# Substitutions in a nanobody designed against ribosomal protein eL31

The target was large ribosomal subunit protein eL31 from the TACK group.

Target sequence: MAEERKIFLRLGRIVREKYPRRRRAAGEVRTIRRIVARIMKIDQEKVKIDPLLNEIIWSRGNNPPRRLRISVEYDEEEGLATVKPLFE

Starting nanobody, numbered sequentially along the chain: QVQLVESGGGLVQAGDSLRVSCAGSGFFNRMNTLGWFRQAPGKEREFVASIEDDGRTDYADSVRGRFTISRDNAESMMYLQMNSLKPEDTAVYYCAAGNGDYYVIGEAEYWDYWGQGTQVTVSS

Structure prediction before any mutation:
Amino acid sequence: MAEERKIFLRLGRIVREKYPRRRRAAGEVRTIRRIVARIMKIDQEKVKIDPLLNEIIWSRGNNPPRRLRISVEYDEEEGLATVKPLFE
Amino acid sequence: QVQLVESGGGLVQAGDSLRVSCAGSGFFNRMNTLGWFRQAPGKEREFVASIEDDGRTDYADSVRGRFTISRDNAESMMYLQMNSLKPEDTAVYYCAAGNGDYYVIGEAEYWDYWGQGTQVTVSS
Repeated sequence: MAEERKIFLRLGRIVREKYPRRRRAAGEVRTIRRIVARIMKIDQEKVKIDPLLNEIIWSRGNNPPRRLRISVEYDEEEGLATVKPLFE
Repeated sequence: QVQLVESGGGLVQAGDSLRVSCAGSGFFNRMNTLGWFRQAPGKEREFVASIEDDGRTDYADSVRGRFTISRDNAESMMYLQMNSLKPEDTAVYYCAAGNGDYYVIGEAEYWDYWGQGTQVTVSS
């Protein structure tokens, strides 16, 4: 049984303060995982980043988006949260 | 510190329009996100609309196309224009503000500052 939560993320400052330029795309993925895990109250390893979201984050190399809207779908049976881009 | 005060609520008939306002003080103009929630008797507070500091807006499905959120940073005001009002829109309307790095759309827990609310009643 899946429930969707929509999240607005301001990632620019967090990522640029914590990660050097060459690691910012990977750092953004880690930051999203950490935030989602906190919101869903699950371990970070239970957070799955959808391939399309990963492509968006990496589309400009190590210059990832400063703001993102995401959809998080939680599967109670598997205990997994899937993170997808939210287009609207 | 931010203080928020709503005004403009009242009793209207179905189909009418009404504009509610939120006056802010303190760091209001520097808040990342402003928004409106509402609470009907016996129900949980629900999201209505939000506006970011860059002007992006979001709306609950139940009000999309009927309500318009706006902000005026020069006057430290936020507005909610409510058109085509229905009895189901009857609620206390709260303005809210947040400066966090994220928020869950529709969930009040992620908002830092709240007003006292203004009553909107829509009769059939």

All structures and binding outcomes here were computed predictions, and none was measured experimentally.

(1) Nanobody substitutions N32S and T57S lowered predicted affinity relative to the starting design, which remained the current lead. In CDR1, S32 still lay against target R10 but lacked the backbone hydrogen bond made by N32, while binder G100 gained one. Position 57 had no stable contact either way. Binder D53 lost its salt bridge to R10 and D54 its packing against target R67, suggesting a loosened CDR2.

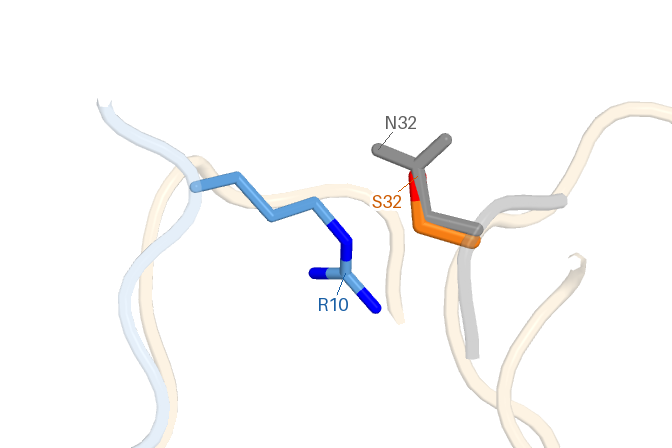
N32S beside target R10, with the old side chain in gray, the new one in orange and the target residue in blue. Here and below, any dashes link polar atoms that lie close in one sampled model; the description keeps to bonds found in a majority of the models.

(2) With I105E and Y110M in CDR3, predicted affinity was much lower. I105 had rested against target K6, their backbones hydrogen-bonded, whereas Y110 had only grazed target R5 and I39. No reliable binding pose emerged, so a penalty for putting a charge at a packing position could only be inferred.

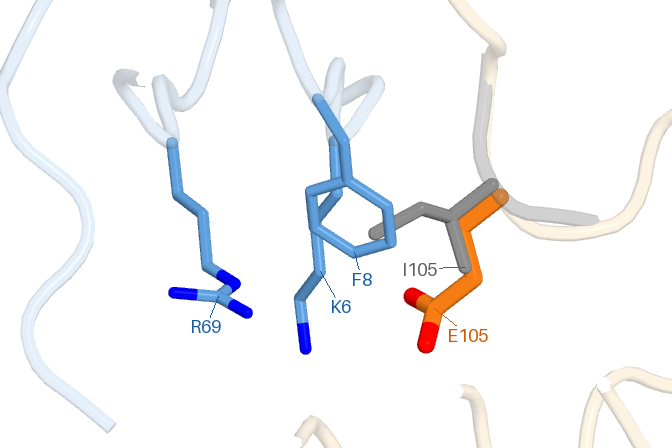
I105E with target K6, F8 and R69.

(3) Combining D54G with Y102M sharply lowered predicted affinity and left the pose uncertain. Glycine removed the CDR2 carboxylate that had paired with target R67. Methionine replaced the CDR3 ring that had covered target L9, I35 and I39, a hydrophobic patch spanning strand and helix. Either loss could have been responsible.

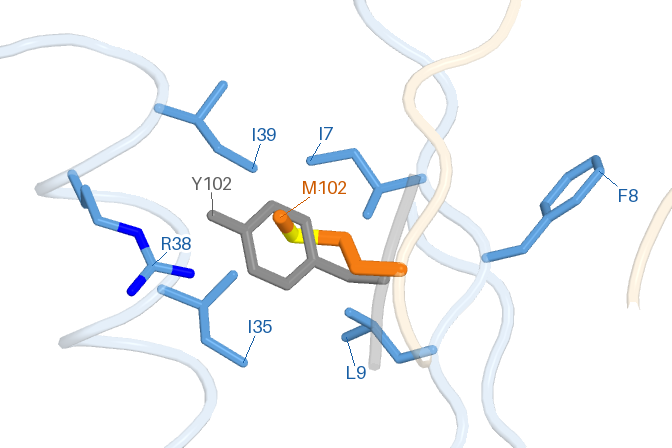
Y102M with target residues including L9, I35 and I39.

(4) The Y103D and I105Y mutant had far lower predicted affinity and could not be placed reliably. The original residues had lain along a target strand, bonding to the backbone at F8 and K6, respectively. Aspartate probably made a poor partner for the F8 ring, and tyrosine may have fitted less well than isoleucine.

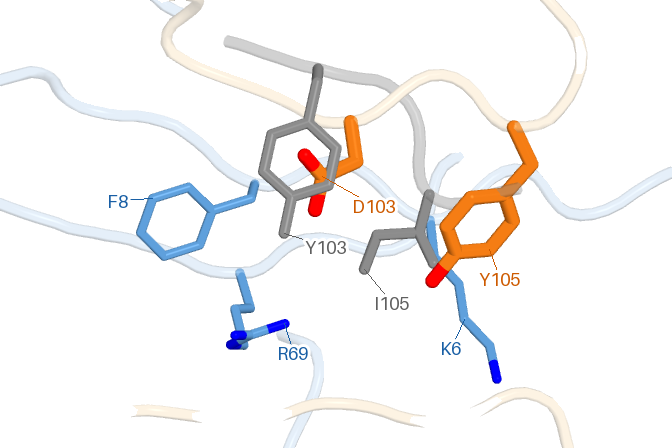
Y103D and I105Y laid onto the current lead's pose, with target K6, F8 and R69.

(5) Y102N with Y103T also gave much lower predicted affinity, with no dependable pose. Small polar side chains replaced the adjacent rings that had covered target L9, I35, I39 and F8, plausibly leaving too little nonpolar surface to bury these residues.

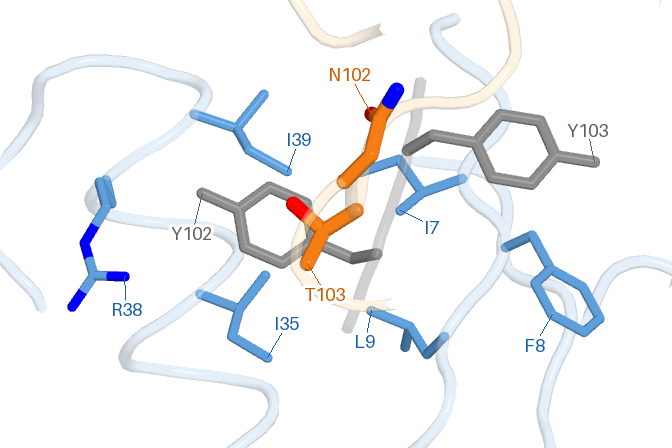
Y102N and Y103T laid onto the current lead's pose, near target F8, L9, I35 and I39.

(6) For E52Y, V104A and I105Y together, predicted affinity was far lower. E52 in CDR2 had contacted target F8 and formed a salt bridge with R10, while V104 and I105 had met target I39 and K6. Alanine offered less hydrophobic surface and the tyrosines added bulk, but the model was too uncertain to show which mattered.

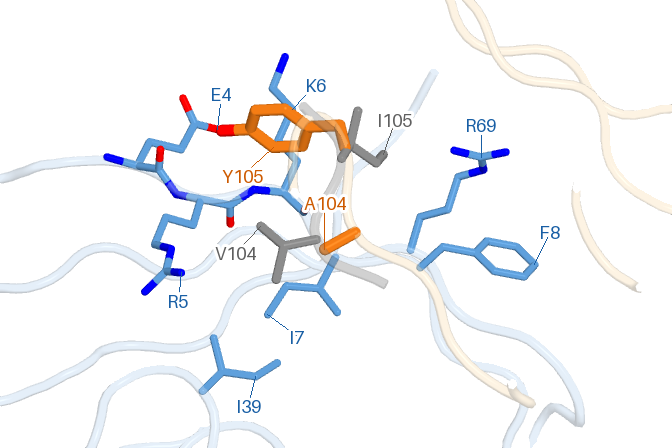
V104A and I105Y laid onto the current lead's pose, near target R5, K6, F8 and I39.

(7) N32T, E52T and R56S yielded lower predicted affinity. Serine removed a positive charge near target R69, but T32 no longer held target R10, and T52 kept neither of the glutamate's contacts with target F8 and R10. Binder D54 also stopped packing against target R67. These losses apparently outweighed any relief of repulsion.

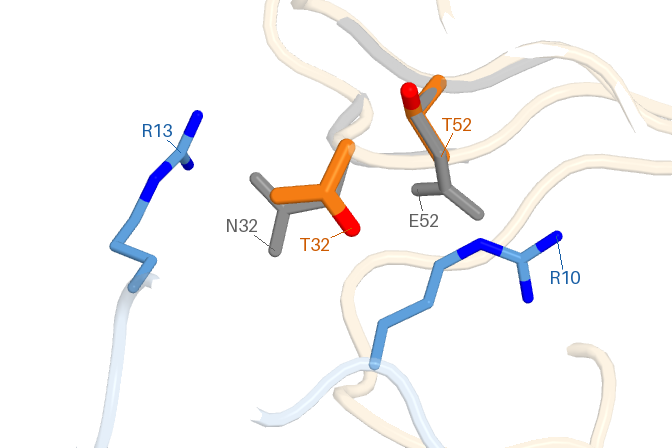
N32T and E52T near target R10 and R13, with the old binder laid onto the new pose.

(8) A mutant carrying N32D, D54G and G100S had much lower predicted affinity and no well-defined placement. N32 had bonded to target R10, which G100 had only brushed. As in mutant 3, removing the D54 partner of target R67 was a possible cause, though it was not tested alone.

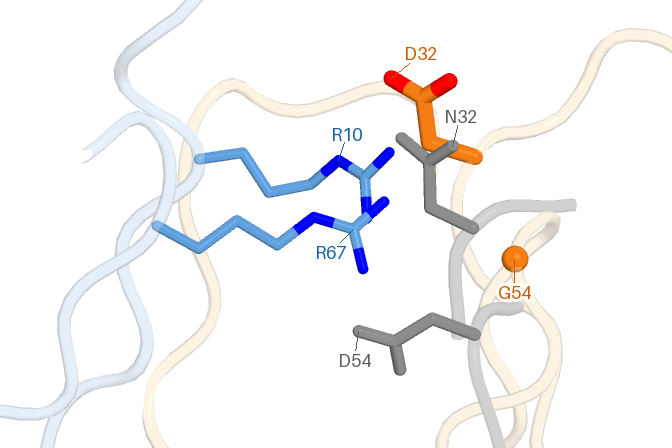
N32D and D54G with target R10 and R67.

(9) E52T paired with G100N gave higher predicted affinity, and this mutant became the current lead. T52 gave up the salt bridge to target R10 but, unlike in mutant 7, stayed against target F8, a ring that its methyl group may have suited. In CDR3, N100 touched R10 as lightly as glycine had, while V104 gained packing against target R5. The salt bridge was evidently dispensable here, although neither substitution could be credited alone.

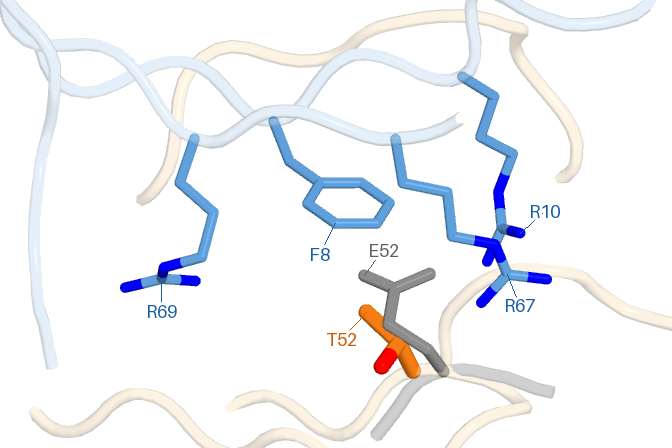
E52T with target F8, R10, R67 and R69.

(10) Adding I105M and Y110S made predicted affinity much lower than that of the new lead. The pose was unresolved. Methionine was hydrophobic but lacked the branched shape that had fitted against target K6, and the light contact of Y110 with target R5 and I39 may also have mattered.

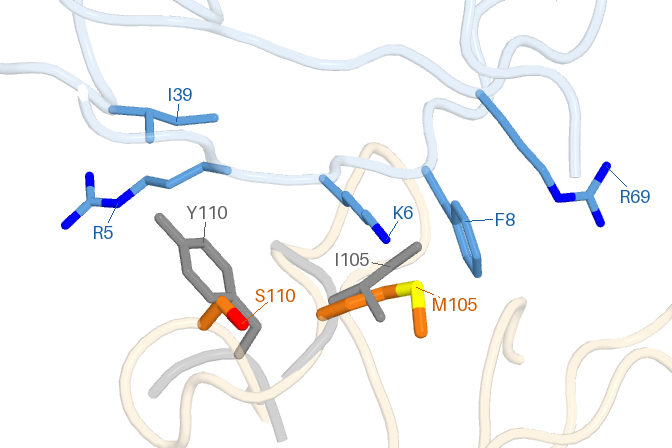
I105M and Y110S with target R5, K6, F8, I39 and R69.

(11) After substitutions D53E and Y102E, predicted affinity was far lower, and no credible complex was obtained. D53 had formed salt bridges with target R10 and R67, and glutamate kept its charge but changed its reach. At position 102, a carboxylate was probably ill suited to the nonpolar target residues L9, I35 and I39.

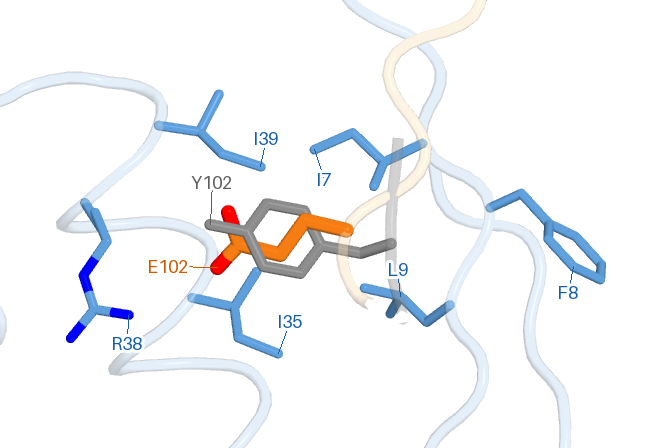
Y102E laid onto the current lead's pose, near target L9, I35 and I39.

(12) D53Q and Y110L lowered predicted affinity greatly, leaving the binding mode undetermined. Neutral glutamine could not reproduce the salt bridges to target R10 and R67. That was a plausible cause, though replacing the tyrosine at the edge of target R5 and I39 could have contributed.

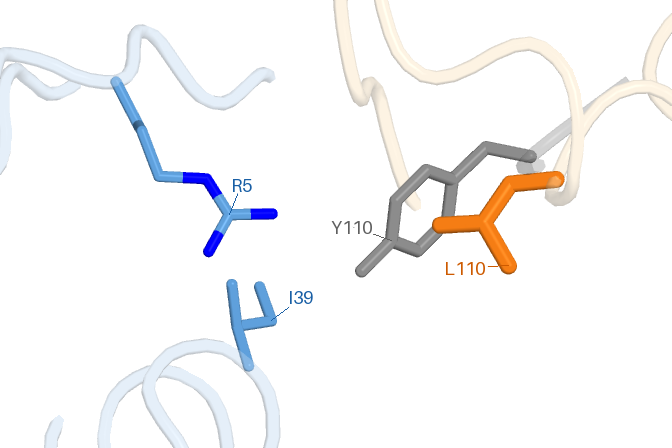
Y110L laid onto the current lead's pose, with target R5 and I39.

(13) With N32R and D54Y, predicted affinity was lower. R32 preserved the packing and backbone hydrogen bond to target R10 but brought a positive charge close to both R10 and R13. Y54 lay against target F8 and R67 without the former salt bridge, and binder D53 lost its own bridge to R67. The added packing seemingly did not offset the poorer charge match.

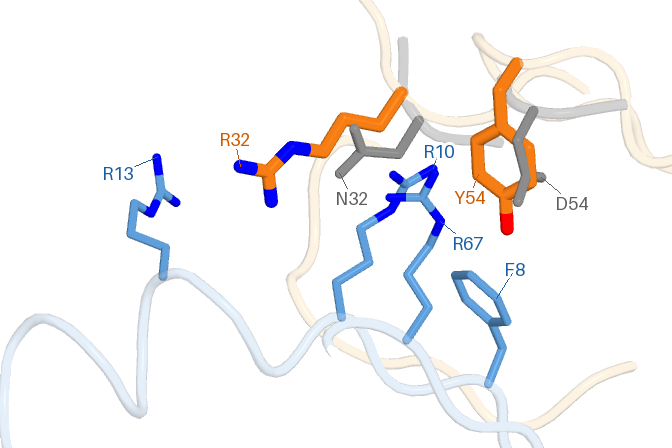
N32R and D54Y with target F8, R10, R13 and R67.

(14) The T52S and Y102Q mutant showed much lower predicted affinity and no trustworthy pose. Serine removed a methyl group beside target F8, and glutamine offered a polar amide to target L9, I35 and I39. This again suggested a preference for the ring at 102, although it was never replaced alone.

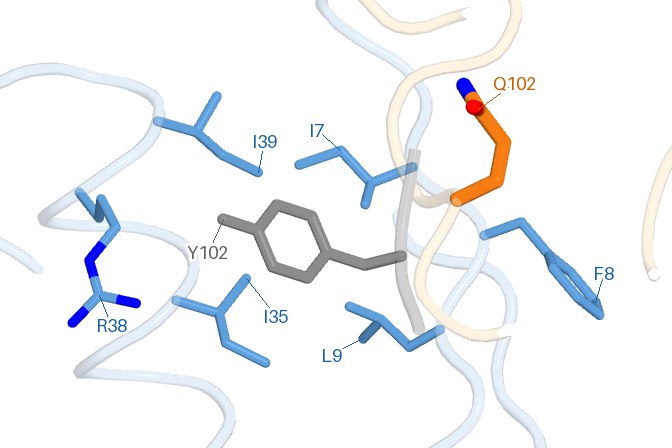
Y102Q laid onto the current lead's pose, near target L9, I35 and I39.

(15) T33P and V104F resulted in far lower predicted affinity. V104 had nestled among target R5, I7 and I39, where phenylalanine may have been too large. T33 had scarcely reached target R10, but proline could have distorted CDR1. The complex was too uncertain to confirm either explanation.

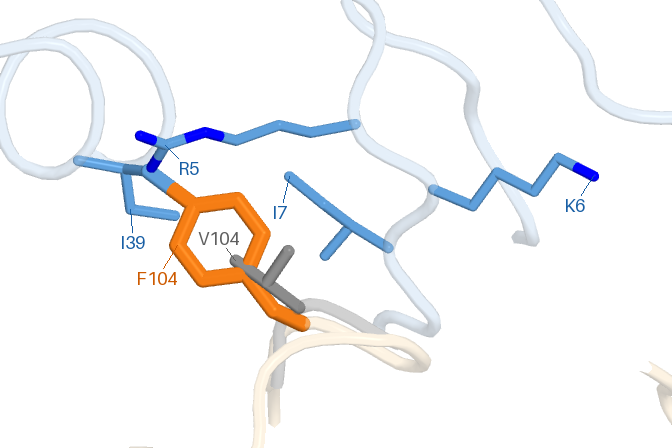
V104F with target R5, K6, I7 and I39.

(16) When N32T, R56S and E107R were combined, predicted affinity was much lower and the nanobody had no clear placement. N32 had bonded to target R10, and R56 had leaned on target R69 and E88. The charge reversal at 107 in CDR3 probably turned a salt bridge with target R5 into repulsion, although the other substitutions had also accompanied the decline in mutant 7.

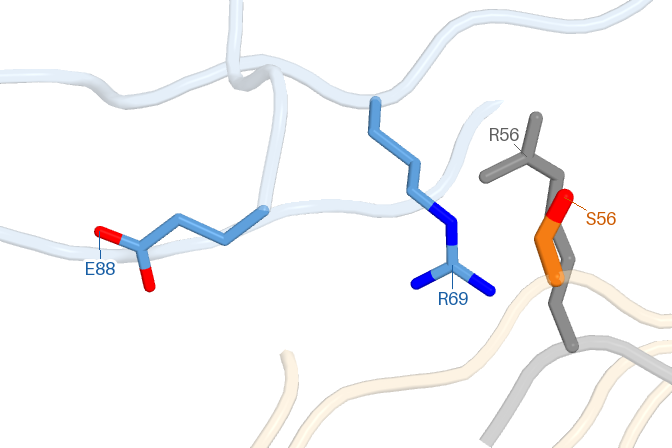
R56S with target R69 and E88.

(17) R56G, G98N and Y103F produced higher predicted affinity, and all were carried forward in the current lead. Glycine removed the like charge beside target R69, perhaps allowing the new hydrogen bond from binder T52 to R69. F103 retained the packing and backbone bond with target F8, suggesting that the hydroxyl was unnecessary. Position 98 in CDR3 made no lasting contact before or after. Binder N100 gained a backbone hydrogen bond to target R10 as N32 lost its own, and I105 gained packing against target I7. The individual contributions were not separated.

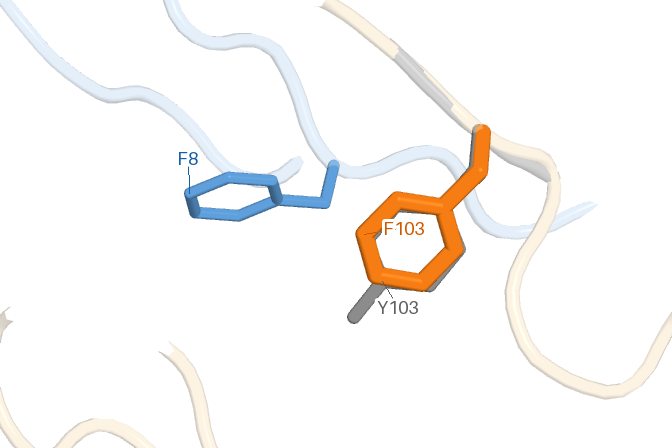
Y103F with target F8.

(18) R30S and L34M left predicted affinity essentially unchanged, and the current lead was retained. Neither CDR1 position engaged the target steadily before or after substitution, consistent with the neutral result.

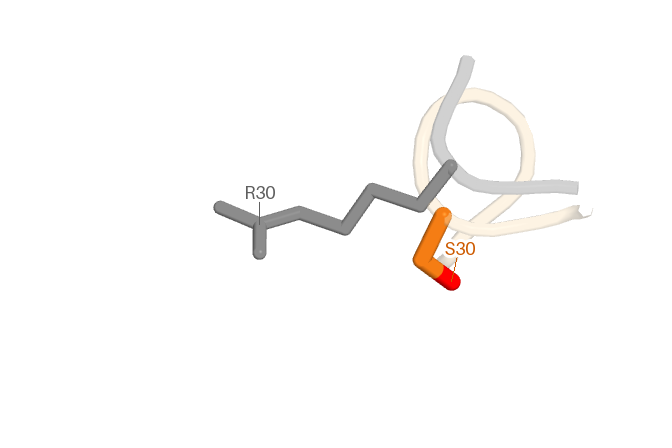
R30S, with no target residue close enough to be drawn.

(19) With N32Y, T52N and D53W, predicted affinity was far lower. Y32 stayed against target R10 and added packing on F8 and a hydrogen bond to R67. Binder N99 and D101 gained a backbone hydrogen bond and a salt bridge to R10, respectively. However, N52 kept the F8 contact without the bond to target R69, and W53 made no stable contact. Losing the D53 salt bridges to R10 and R67 may have outweighed the gains.

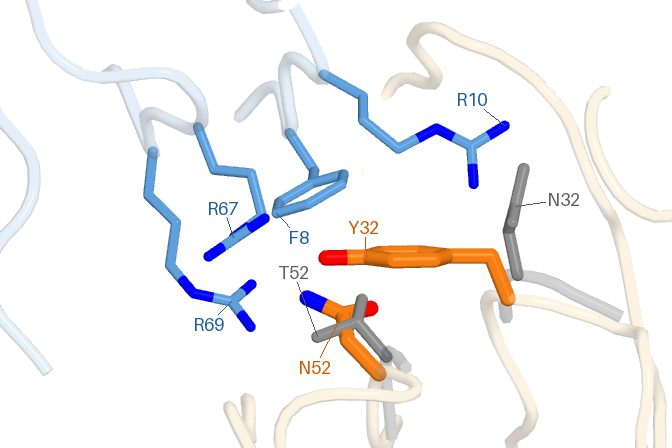
N32Y and T52N with target F8, R10, R67 and R69.

The best design was mutant 17, carrying E52T, R56G, G98N, G100N and Y103F. Its predicted affinity was much higher than that of the starting nanobody, and its interface was modelled with confidence.

Final sequence: QVQLVESGGGLVQAGDSLRVSCAGSGFFNRMNTLGWFRQAPGKEREFVASITDDGGTDYADSVRGRFTISRDNAESMMYLQMNSLKPEDTAVYYCAANNNDYFVIGEAEYWDYWGQGTQVTVSS

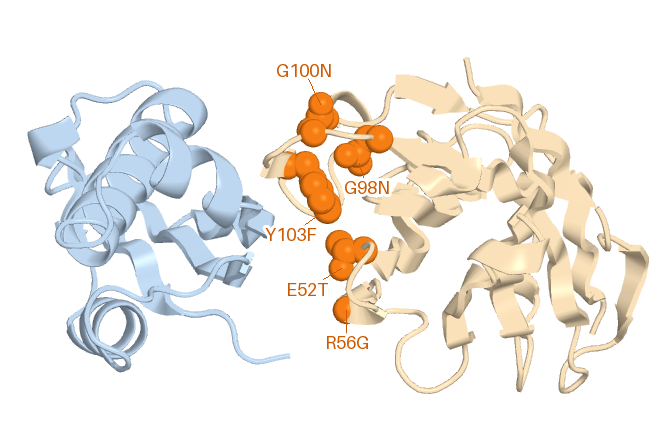
The final complex, with the target in pale blue, the binder in pale orange and side chains that differ from the start as orange spheres.

Overall, the predictions favored a CDR3 running along the target strand, with binder D101, F103 and I105 bonded backbone to backbone with target R10, F8 and K6. The favored side chains were tyrosine at 102 over target L9, I35 and I39, an aromatic ring at 103 against target F8, and branched hydrophobic residues at 104 and 105.

Around this core, the predictions favored acidic partners for the target's arginines: binder D53 for R10 and R67, D54 for R67, D58 for R69 and E107 for R5. Position 52 did not need a charge, as threonine could meet target F8 and R69, and asparagines at 32 and 100 lay beside target R10.

Because substitutions were always combined, the preferences at individual positions remained inferences. With that limit, the predictions argued against losing the rings at 102 and 103, reshaping 104 or 105, replacing D53, D54 or Y110, and placing positive charges beside the target's arginines.